# Fitting a nanobody to an acyl carrier protein

A phenylalanine, flanked in sequence by acidic residues, stands out in this site on an acyl carrier protein from the PVC group of bacteria. The binder is a nanobody (VHH), numbered sequentially rather than by an antibody scheme. All structures and outcomes here are computed predictions, and real binding may differ.

Target sequence: MTEEKLESRLKKMVVRRLFMKIDPDSIDAGKSLVDDYGVDSVSLLELVVGLEEEFGIKVEDQEFDVNNFRTIEALAEFVRSKQQPS

Starting nanobody: QVKLQESGGGLVQPGGSLRLSCASSVPISSLLRMGWYRQAPGKQRELVAGIFINGRIRYADSVKGRFTISRDDAKNTVFLQMNSLTTEDTAVYYCNAMNIIDDRLYRYWGQGTQVTVSS

The predicted pose of the binder on its target:
């Protein structure tokens, strides 16, 4: 999956799962979901679950760092790292 | 440390029902999410159902309409009602809790309860 397609898919997932009232394409992939878009701790957990359900990856406890889940760019990097063949 | 204890698993015929329970050693109102996962032999653990502290519920597509997750805060217990079971539901079912404390994810797992659907 291309970088642009992955980020677009992640923006759509974020808007859908969090019931955000914005166009997914308007999300700046580099801006903080927490600080700039008001995403709270329950919403961050929604995204962890969303990654596991929609991308078929497993988020291990030691792999979670809020900084890695703060932006669409960080989410995309995390998904790519988990989907690569070992 | 949060401890989770599942119960209610067992052997059931196709089309039957089971109700799983997960008792928590802490108030479940202190946990951001609780849920059920399952793992069949040779497969990856998969989400079955989740319930968030704000009341939002998610189900895997394969169980929608057949399974119901619920919680009882007074009993510190989460339930999974499983109806219309098929052999494809055979798995070890794990209770899960999630929290974020000081920007770190915490996940807690029970030991699992076996559900076997067989004629």
């Amino acid at each position: 999956m291309t970088e642009e397609k992955l980020e677009s898919r992640l923006k759509k997932m974020v808007v859908r799962r969090l019931f955000m009232k914005i166009d997914p394409d308007s999300i700046d992939a580099g801006k903080s979901l927490v600080d700039d878009y008001g995403v709270d701790s329950v919403s961050l957990l929604e995204l962890v679950v969303g990654l596991e359900e929609e991308f078929g990856i497993k988020v291990e406890d030691q792999e979670f760092d809020v900084n890695n889940f703060r932006t669409i760019e960080a989410l995309a990097e995390f998904v790519r790292s988990k989907q690569q063949p070992s | 440390q949060v401890k989770l204890q599942e119960s209610g698993g067992g052997l059931v015929q196709p089309g039957g029902s089971l109700r799983l329970s997960c008792a928590s050693s802490v108030p479940i109102s202190s946990l951001l999410r609780m849920g059920w996962y399952r793992q069949a032999p040779g497969k990856q653990r998969e989400l079955v159902a989740g319930i968030f502290i704000n009341g939002r519920i998610r189900y895997a597509d394969s169980v929608k309409g057949r399974f119901t997750i619920s919680r009882d805060d007074a009993k510190n217990t989460v339930f999974l009602q499983m109806n219309s079971l098929t052999t494809e539901d055979t798995a070890v079912y794990y209770c899960n809790a999630m929290n974020i404390i000081d920007d770190r994810l915490y996940r807690y797992w029970g030991q699992g309860t076996q559900v076997t659907v067989s004629s």

That phenylalanine, Phe64, initially meets Ile100 and Leu105 of the nanobody's CDR3 loop. The target's Leu45 lies against the binder's Leu32, Phe52, Met98 and Ile100. Binder arginines supply the salt bridges: Arg56 and Arg58 to the target's Glu46, and Arg107 to its Glu52 and Asp61. Each mutant is made from, and compared with, the best design so far, called the parent.

## 1. N54V/R107M

With N54V in CDR2 and R107M in CDR3, predicted binding is much weaker, and no reliable pose emerges. The binder's Asn54 only grazes the target, whereas Arg107 pairs with target Glu52 and Asp61 and hydrogen-bonds to the Val59 backbone. Uncharged methionine cannot replace these interactions, making R107M the likelier cause. The parent stays.

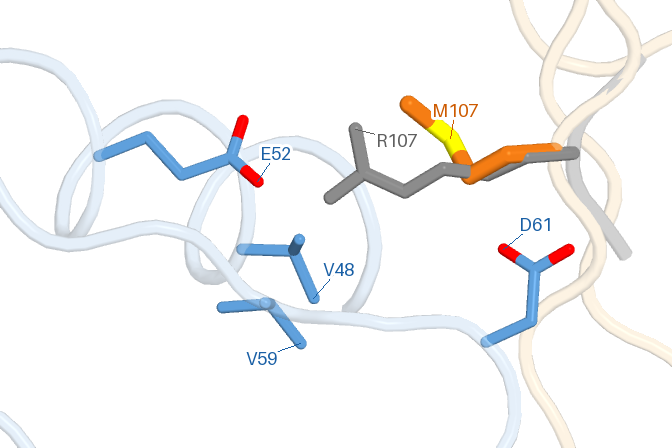
R107M laid onto the parent's pose, with the old side chain gray, the new one orange, and target Val48, Glu52, Val59 and Asp61 blue. Only one of the repeated predictions is pictured each time, with dashes for its possible hydrogen bonds; the text follows the consensus of the predictions, so the two can differ.

## 2. F52Y/D102G/L105F

F52Y in CDR2, with D102G/L105F in CDR3, makes predicted binding much stronger. Where the binder's Leu105 meets only Phe64, Phe105 spreads across the target's Leu44, Leu45, Val48, Phe64, Asp65, Val66 and Phe69, apparently filling a largely hydrophobic pocket. Binder Tyr52 keeps an aromatic ring and adds a hydrogen bond to target Glu46.

Binder position 102 has no steady contact before or after, although glycine may help the loop adjust. Its neighbor Asp103 trades packing on target Val66 for a backbone hydrogen bond and gains a salt bridge to Arg70, while binder Arg107 loses its Val59 bond and Asp61 packing. The credit cannot be divided, and all three substitutions carry forward.

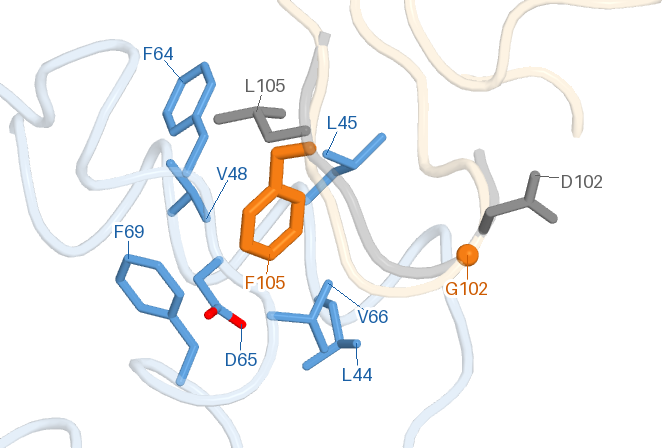
L105F and D102G, with target residues including Leu44, Leu45, Val48, Phe64 and Val66.

## 3. G55D/R56L

Predicted binding is stronger with G55D/R56L in CDR2. In the current parent, Arg56 only brushes the target, whereas Leu56 rests on the target's Phe19, a suitable partner for a nonpolar side chain. Binder position 55 has no lasting contact either way. The binder's Tyr52 and Arg58 gain hydrogen bonds to the target backbone at Glu46 and Arg17, respectively, suggesting that CDR2 seats better. This mutant becomes the parent.

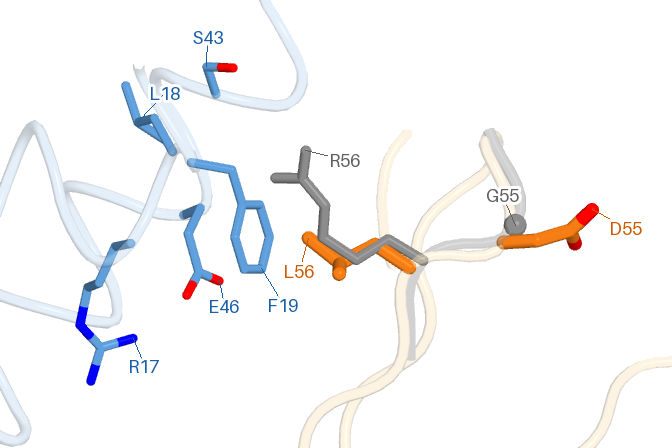
R56L and G55D, with target Arg17, Leu18, Phe19, Ser43 and Glu46.

## 4. R58N/Y106S

Pairing R58N in CDR2 with Y106S in CDR3 weakens predicted binding. Binder Asn58 hydrogen-bonds to target Glu46, but lacks arginine's salt bridge there and its bond to the Arg17 backbone. That loss probably outweighs any relief from separating two positive charges. Binder position 106 also gives up a faint touch on target Phe64. Neither substitution is kept.

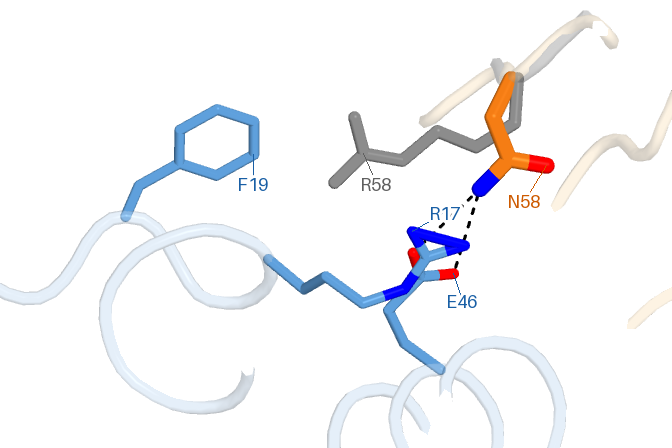
R58N beside target Arg17, Phe19 and Glu46.

## 5. I100T/R104L/R107F

The CDR3 mutant I100T/R104L/R107F has much weaker predicted binding and cannot be placed with confidence. In the parent, Ile100 covers target Ser41, Leu44 and Leu45, Arg104 bonds to the Asp61 backbone, and Arg107 pairs with Glu52 while leaning on Phe64. Removing two positive charges beside this acidic surface is plausibly costly, as is a smaller, more polar residue at 100.

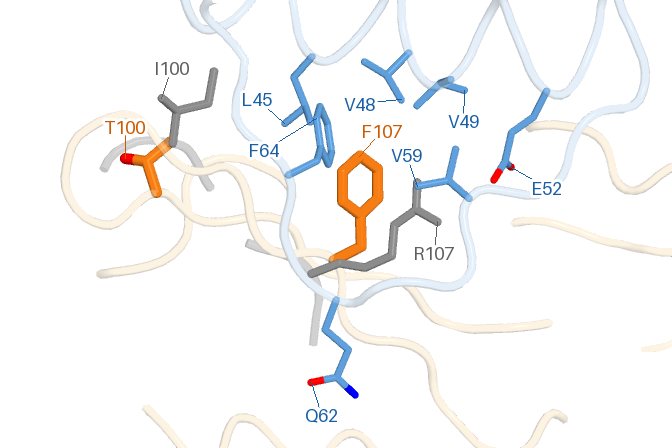
R107F and I100T, with target residues including Leu45, Glu52 and Phe64.

## 6. I53Y/G102Y/R107G

Predicted binding is far weaker when I53Y in CDR2 joins G102Y/R107G in CDR3. There is no trustworthy pose to inspect, but the parent's Ile53 and Gly102 make little or no contact. Suspicion therefore falls on Gly107, which has no side chain to reach target Glu52 or Phe64, though the bulky tyrosines could also disturb their loops.

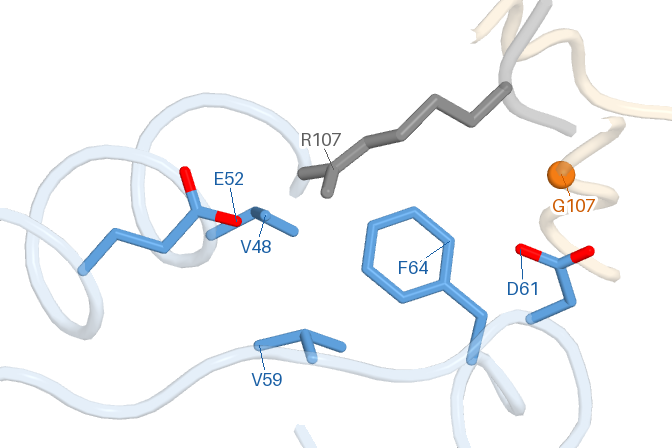
R107G near target Glu52, Asp61 and Phe64.

## 7. I100L/F105L

I100L/F105L, both in CDR3, leaves predicted binding much weaker. Back at leucine, binder position 105 touches only target Phe64 and loses the backbone hydrogen bond that the parent makes with it. Binder Leu100 keeps target Leu45 but exchanges Ser41 and Leu44 for Phe64, and contacts in CDR1 and CDR2 slip too. Both positions remain hydrophobic, so shape seems to matter as well.

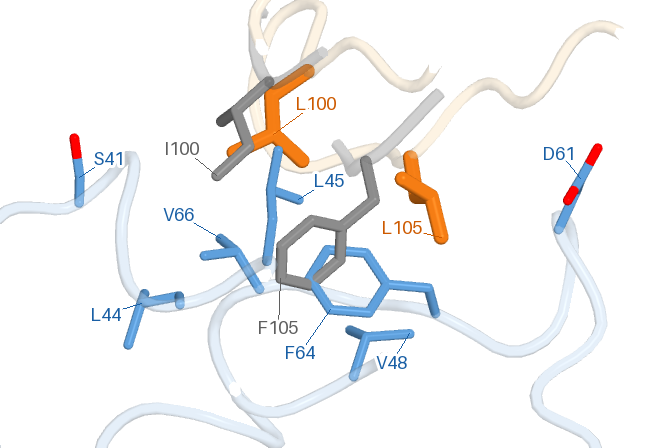
F105L and I100L, with target residues including Ser41, Leu44, Leu45 and Phe64.

## 8. M98K

On its own, M98K in CDR3 gives weaker predicted binding. Lysine lies against target Leu45 as methionine does, and binder Arg107 even gains a salt bridge to Asp61, so the contacts alone do not explain the result. One possibility is the cost of stripping water from a charge beside a hydrophobic patch. Met98 stays.

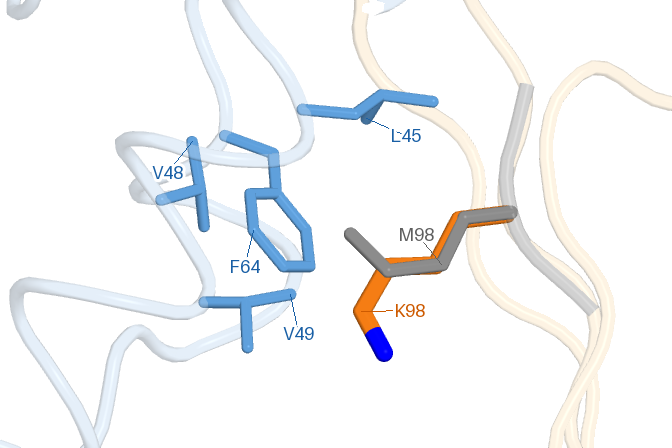
M98K among target Leu45, Val48, Val49 and Phe64.

## 9. Y52K

Predicted binding becomes much weaker with Y52K in CDR2. The tyrosine lies across target Val42, Leu45 and Glu46 and hydrogen-bonds to Glu46, whereas lysine offers only a hydrogen bond to Ser43. Binder Arg33 picks up a salt bridge to Glu46, but the binder's Leu32, Leu47 and Ile100 all lose packing. A flexible cation appears to be a poor substitute for a flat ring, even near a glutamate.

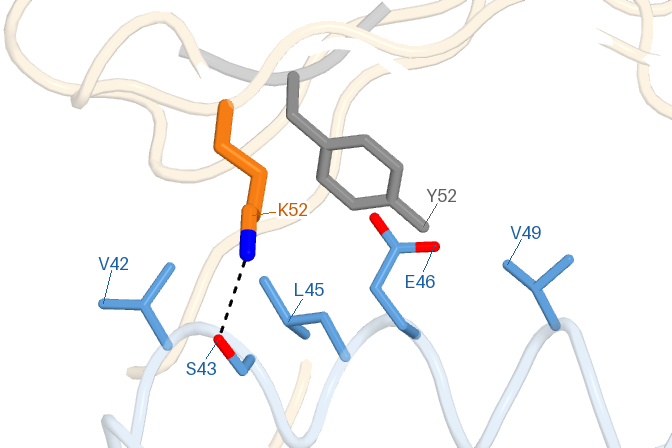
Y52K with target Val42, Ser43, Leu45, Glu46 and Val49.

## 10. R33W/F105M

Combining R33W in CDR1 with F105M in CDR3 weakens predicted binding. Binder Trp33 meets target Val49 just as arginine does. Met105 still reaches the target's Phe64, Asp65, Val66 and Phe69, but loses Leu44, Leu45, Val48 and the backbone bond to Phe64. A new salt bridge from the binder's framework Arg45 to target Glu52 evidently does not compensate. Either substitution could be responsible.

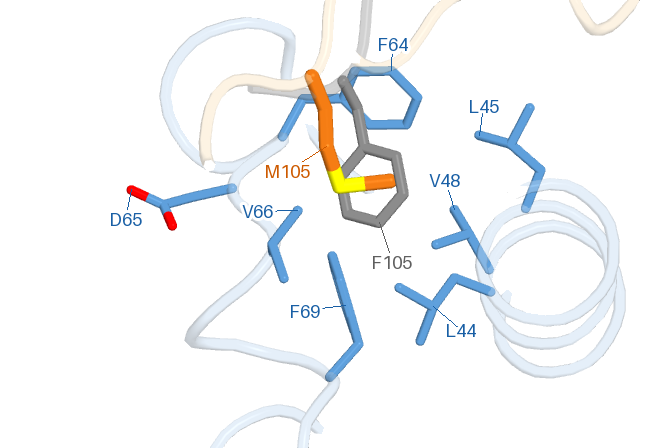
F105M among target residues including Leu44, Leu45, Phe64 and Phe69.

## 11. D103E/F105M

Predicted binding is essentially unchanged by D103E/F105M in CDR3, and the parent is retained. Binder Met105 gives up the same contacts as before. Glu103 forms a salt bridge with target Arg70 in place of aspartate's backbone bond to Val66, and binder Met98 gains packing on target Val49. Either these gains offset the missing ring, or methionine costs little and R33W explains much of the previous result.

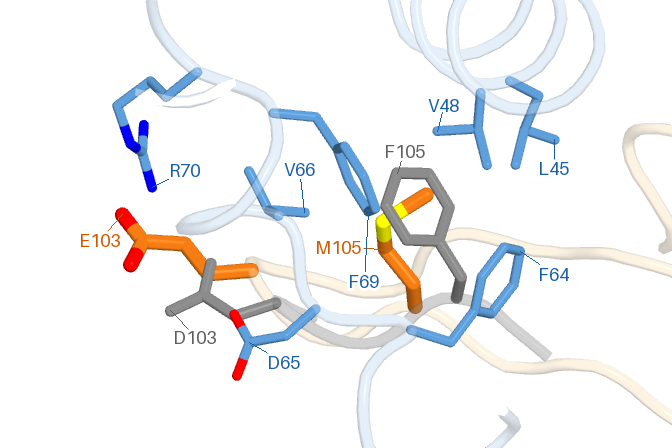
F105M and D103E, with target residues including Phe64, Val66 and Arg70.

## 12. D103K/R104K/F105V

The adjacent CDR3 substitutions D103K/R104K/F105V make predicted binding far weaker. Binder Val105 reaches only target Leu45 and Phe64. Lys103 rests on target Asp65 without the backbone bond to Val66, and Lys104 bonds to the target backbone at Gln62 instead of Asp61. Binder Ile100 also loses Ser41 and Leu44, suggesting that the loop as a whole sits less well.

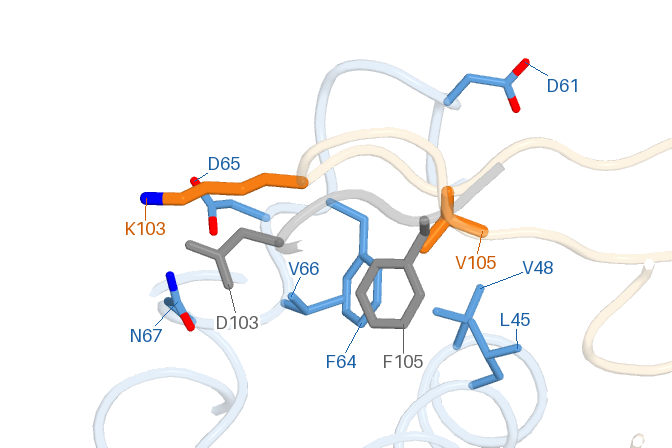
F105V and D103K, with target residues including Leu45, Phe64, Asp65 and Val66.

## 13. F105V

With F105V alone in CDR3, predicted binding is weaker. Valine again retains only target Leu45 and Phe64, and the backbone bond to Phe64 disappears. This isolates position 105, where a short, branched side chain probably leaves the pocket underfilled. The larger drop in the previous mutant implies that its lysines, one or both, add a further cost.

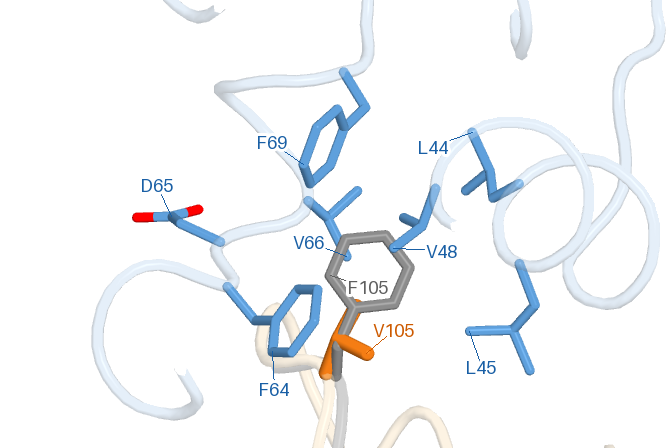
F105V among target residues including Leu44, Leu45, Val48 and Phe64.

## 14. L32F/I53V/R107K

Much weaker predicted binding follows L32F/I53V/R107K, one substitution in each CDR, and the pose becomes uncertain. The parent's Leu32 sits against target Ser41 and Leu45, where phenylalanine may be too bulky, while Ile53 hardly meets Val42. Lys107 preserves the charge but lacks arginine's flat guanidinium group, which may matter for engaging target Glu52 and Phe64 together.

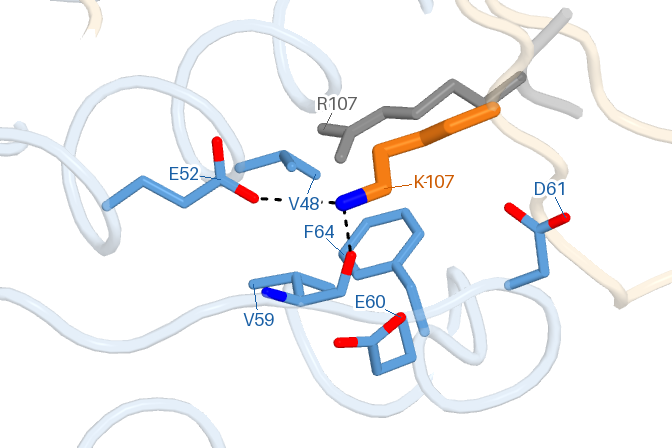
R107K near target residues including Glu52, Asp61 and Phe64.

## 15. Y52W

The single CDR2 substitution Y52W makes predicted binding much weaker, with no dependable pose. Tryptophan is aromatic, but it is larger than tyrosine and lacks the hydroxyl suited to target Glu46. The space over the target's Val42 and Leu45 seems to be selective about ring size and shape.

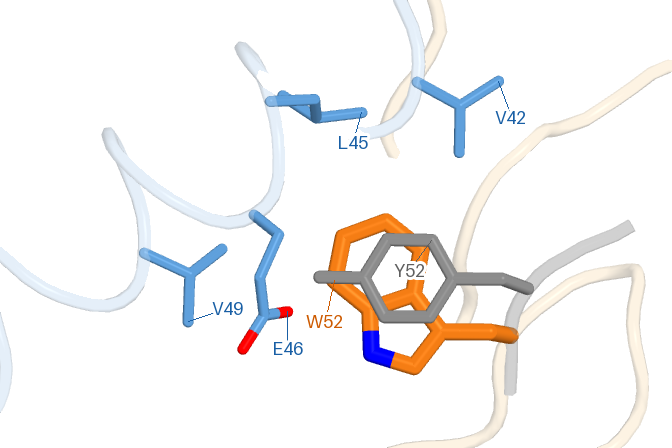
Y52W with target Val42, Leu45, Glu46 and Val49.

## 16. R33K/R58W

Predicted binding is far weaker for R33K in CDR1 plus R58W in CDR2. Binder Lys33 only skims target Val49, where arginine packs, and Trp58 makes glancing contact with target Arg17 and Glu46 in place of a hydrogen bond and a salt bridge. The binder's Tyr52 and framework Leu47 lose contacts as well. As with R58N, removing the charged partner of Glu46 is a plausible contributor.

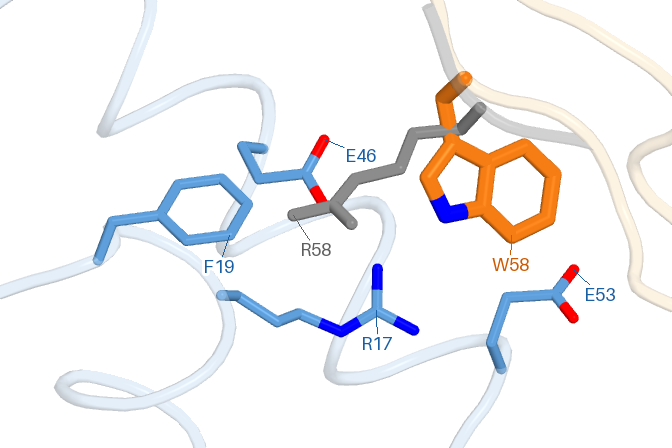
R58W with target Arg17, Phe19, Glu46 and Glu53.

## 17. Y52D/R104P/Y106A

Y52D in CDR2 with R104P/Y106A in CDR3 yields much weaker predicted binding and no credible placement. Binder Asp52 removes the ring and would put a negative charge near target Glu46. Pro104 cannot reproduce arginine's hydrogen bond to the target's Asp61 backbone and may distort CDR3. The parent's Tyr106 has little direct contact to lose.

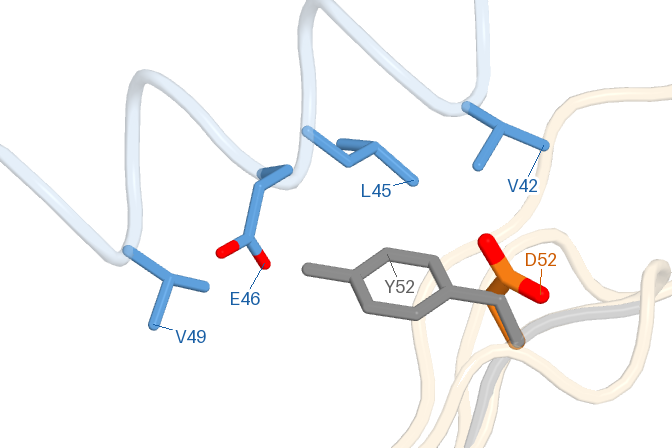
Y52D laid onto the parent's pose, with target Val42, Leu45, Glu46 and Val49.

## 18. I100Y

The single CDR3 substitution I100Y strengthens predicted binding. Tyrosine keeps target Ser41 and exchanges Leu44 and Leu45 for Val66, so its longer side chain seems to span the two target segments. Binder Leu32, Arg33 and Arg104 gain packing on target Val42, Leu45 and Phe64, respectively. These gains apparently outweigh losing the bond from binder Tyr52 to the Glu46 backbone and the contact of Phe105 with target Phe69. This mutant becomes the parent.

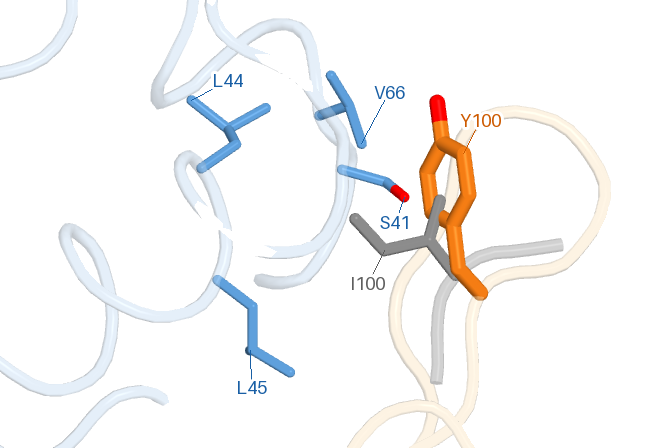
I100Y with target Ser41, Leu44, Leu45 and Val66.

## 19. Y52S/I53Y/R104P

With Y52S/I53Y in CDR2 and R104P in CDR3, predicted binding is much weaker, and the complex has no convincing pose. Serine is probably too short to replace binder Tyr52 against target Val42, Leu45 and Glu46. Proline removes an arginine that now engages target Asp61 and Phe64, while Tyr53 adds bulk at a marginal contact. The effects cannot be separated, and the parent stays.

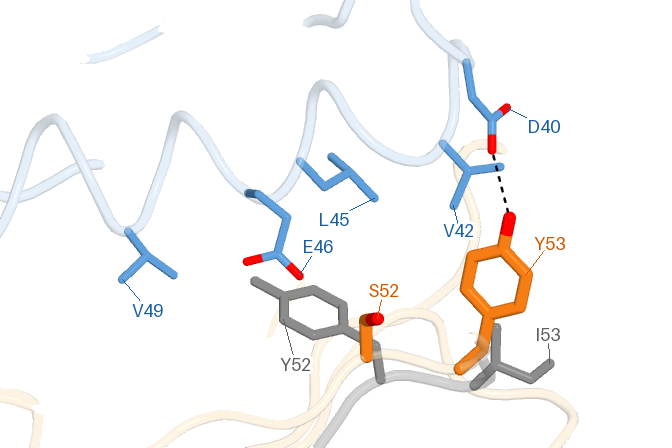
Y52S and I53Y, with target Asp40, Val42, Leu45, Glu46 and Val49.

## What this target wants from a binder

The best design is mutant 18, which carries F52Y/G55D/R56L/I100Y/D102G/L105F. Its interface is confidently modelled, and its predicted binding is much stronger than that of the starting nanobody.

Final nanobody: QVKLQESGGGLVQPGGSLRLSCASSVPISSLLRMGWYRQAPGKQRELVAGIYINDLIRYADSVKGRFTISRDDAKNTVFLQMNSLTTEDTAVYYCNAMNYIGDRFYRYWGQGTQVTVSS

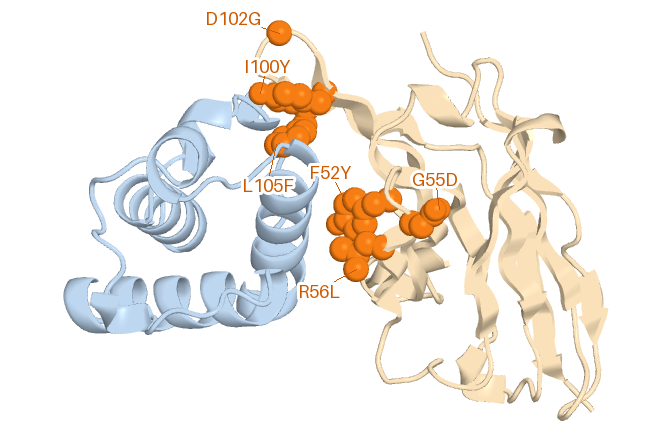
The final complex, with the target pale blue, the binder pale orange, and side chains that differ from the start as orange spheres.

The predictions favor large side chains from CDR3 over the target's hydrophobic patch. Phenylalanine at binder position 105 reaches target Leu44, Leu45, Val48, Phe64 and Val66. Methionine is tolerated there alongside D103E, whereas valine falls short and leucine appears only in poorer designs. Tyrosine is preferred to isoleucine at 100, and methionine to lysine at 98.

In CDR2, the predictions favor tyrosine at 52, which combines packing with a hydrogen bond to target Glu46. Lysine and tryptophan are each strongly disfavored there. G55D/R56L helps as a pair, although neither residue is a firm contact in the final model.

Around this core, the favored designs keep binder Arg58 paired with target Glu46 and binder Arg107 with target Glu52, along with hydrogen bonds from CDR3 to the target backbone. Every mutant replacing either arginine has weaker predicted binding, though each also carries other substitutions. On this evidence, avoid removing those arginines, putting a short side chain at 105, or introducing a charge at 52 or 98 beside the target's Leu45.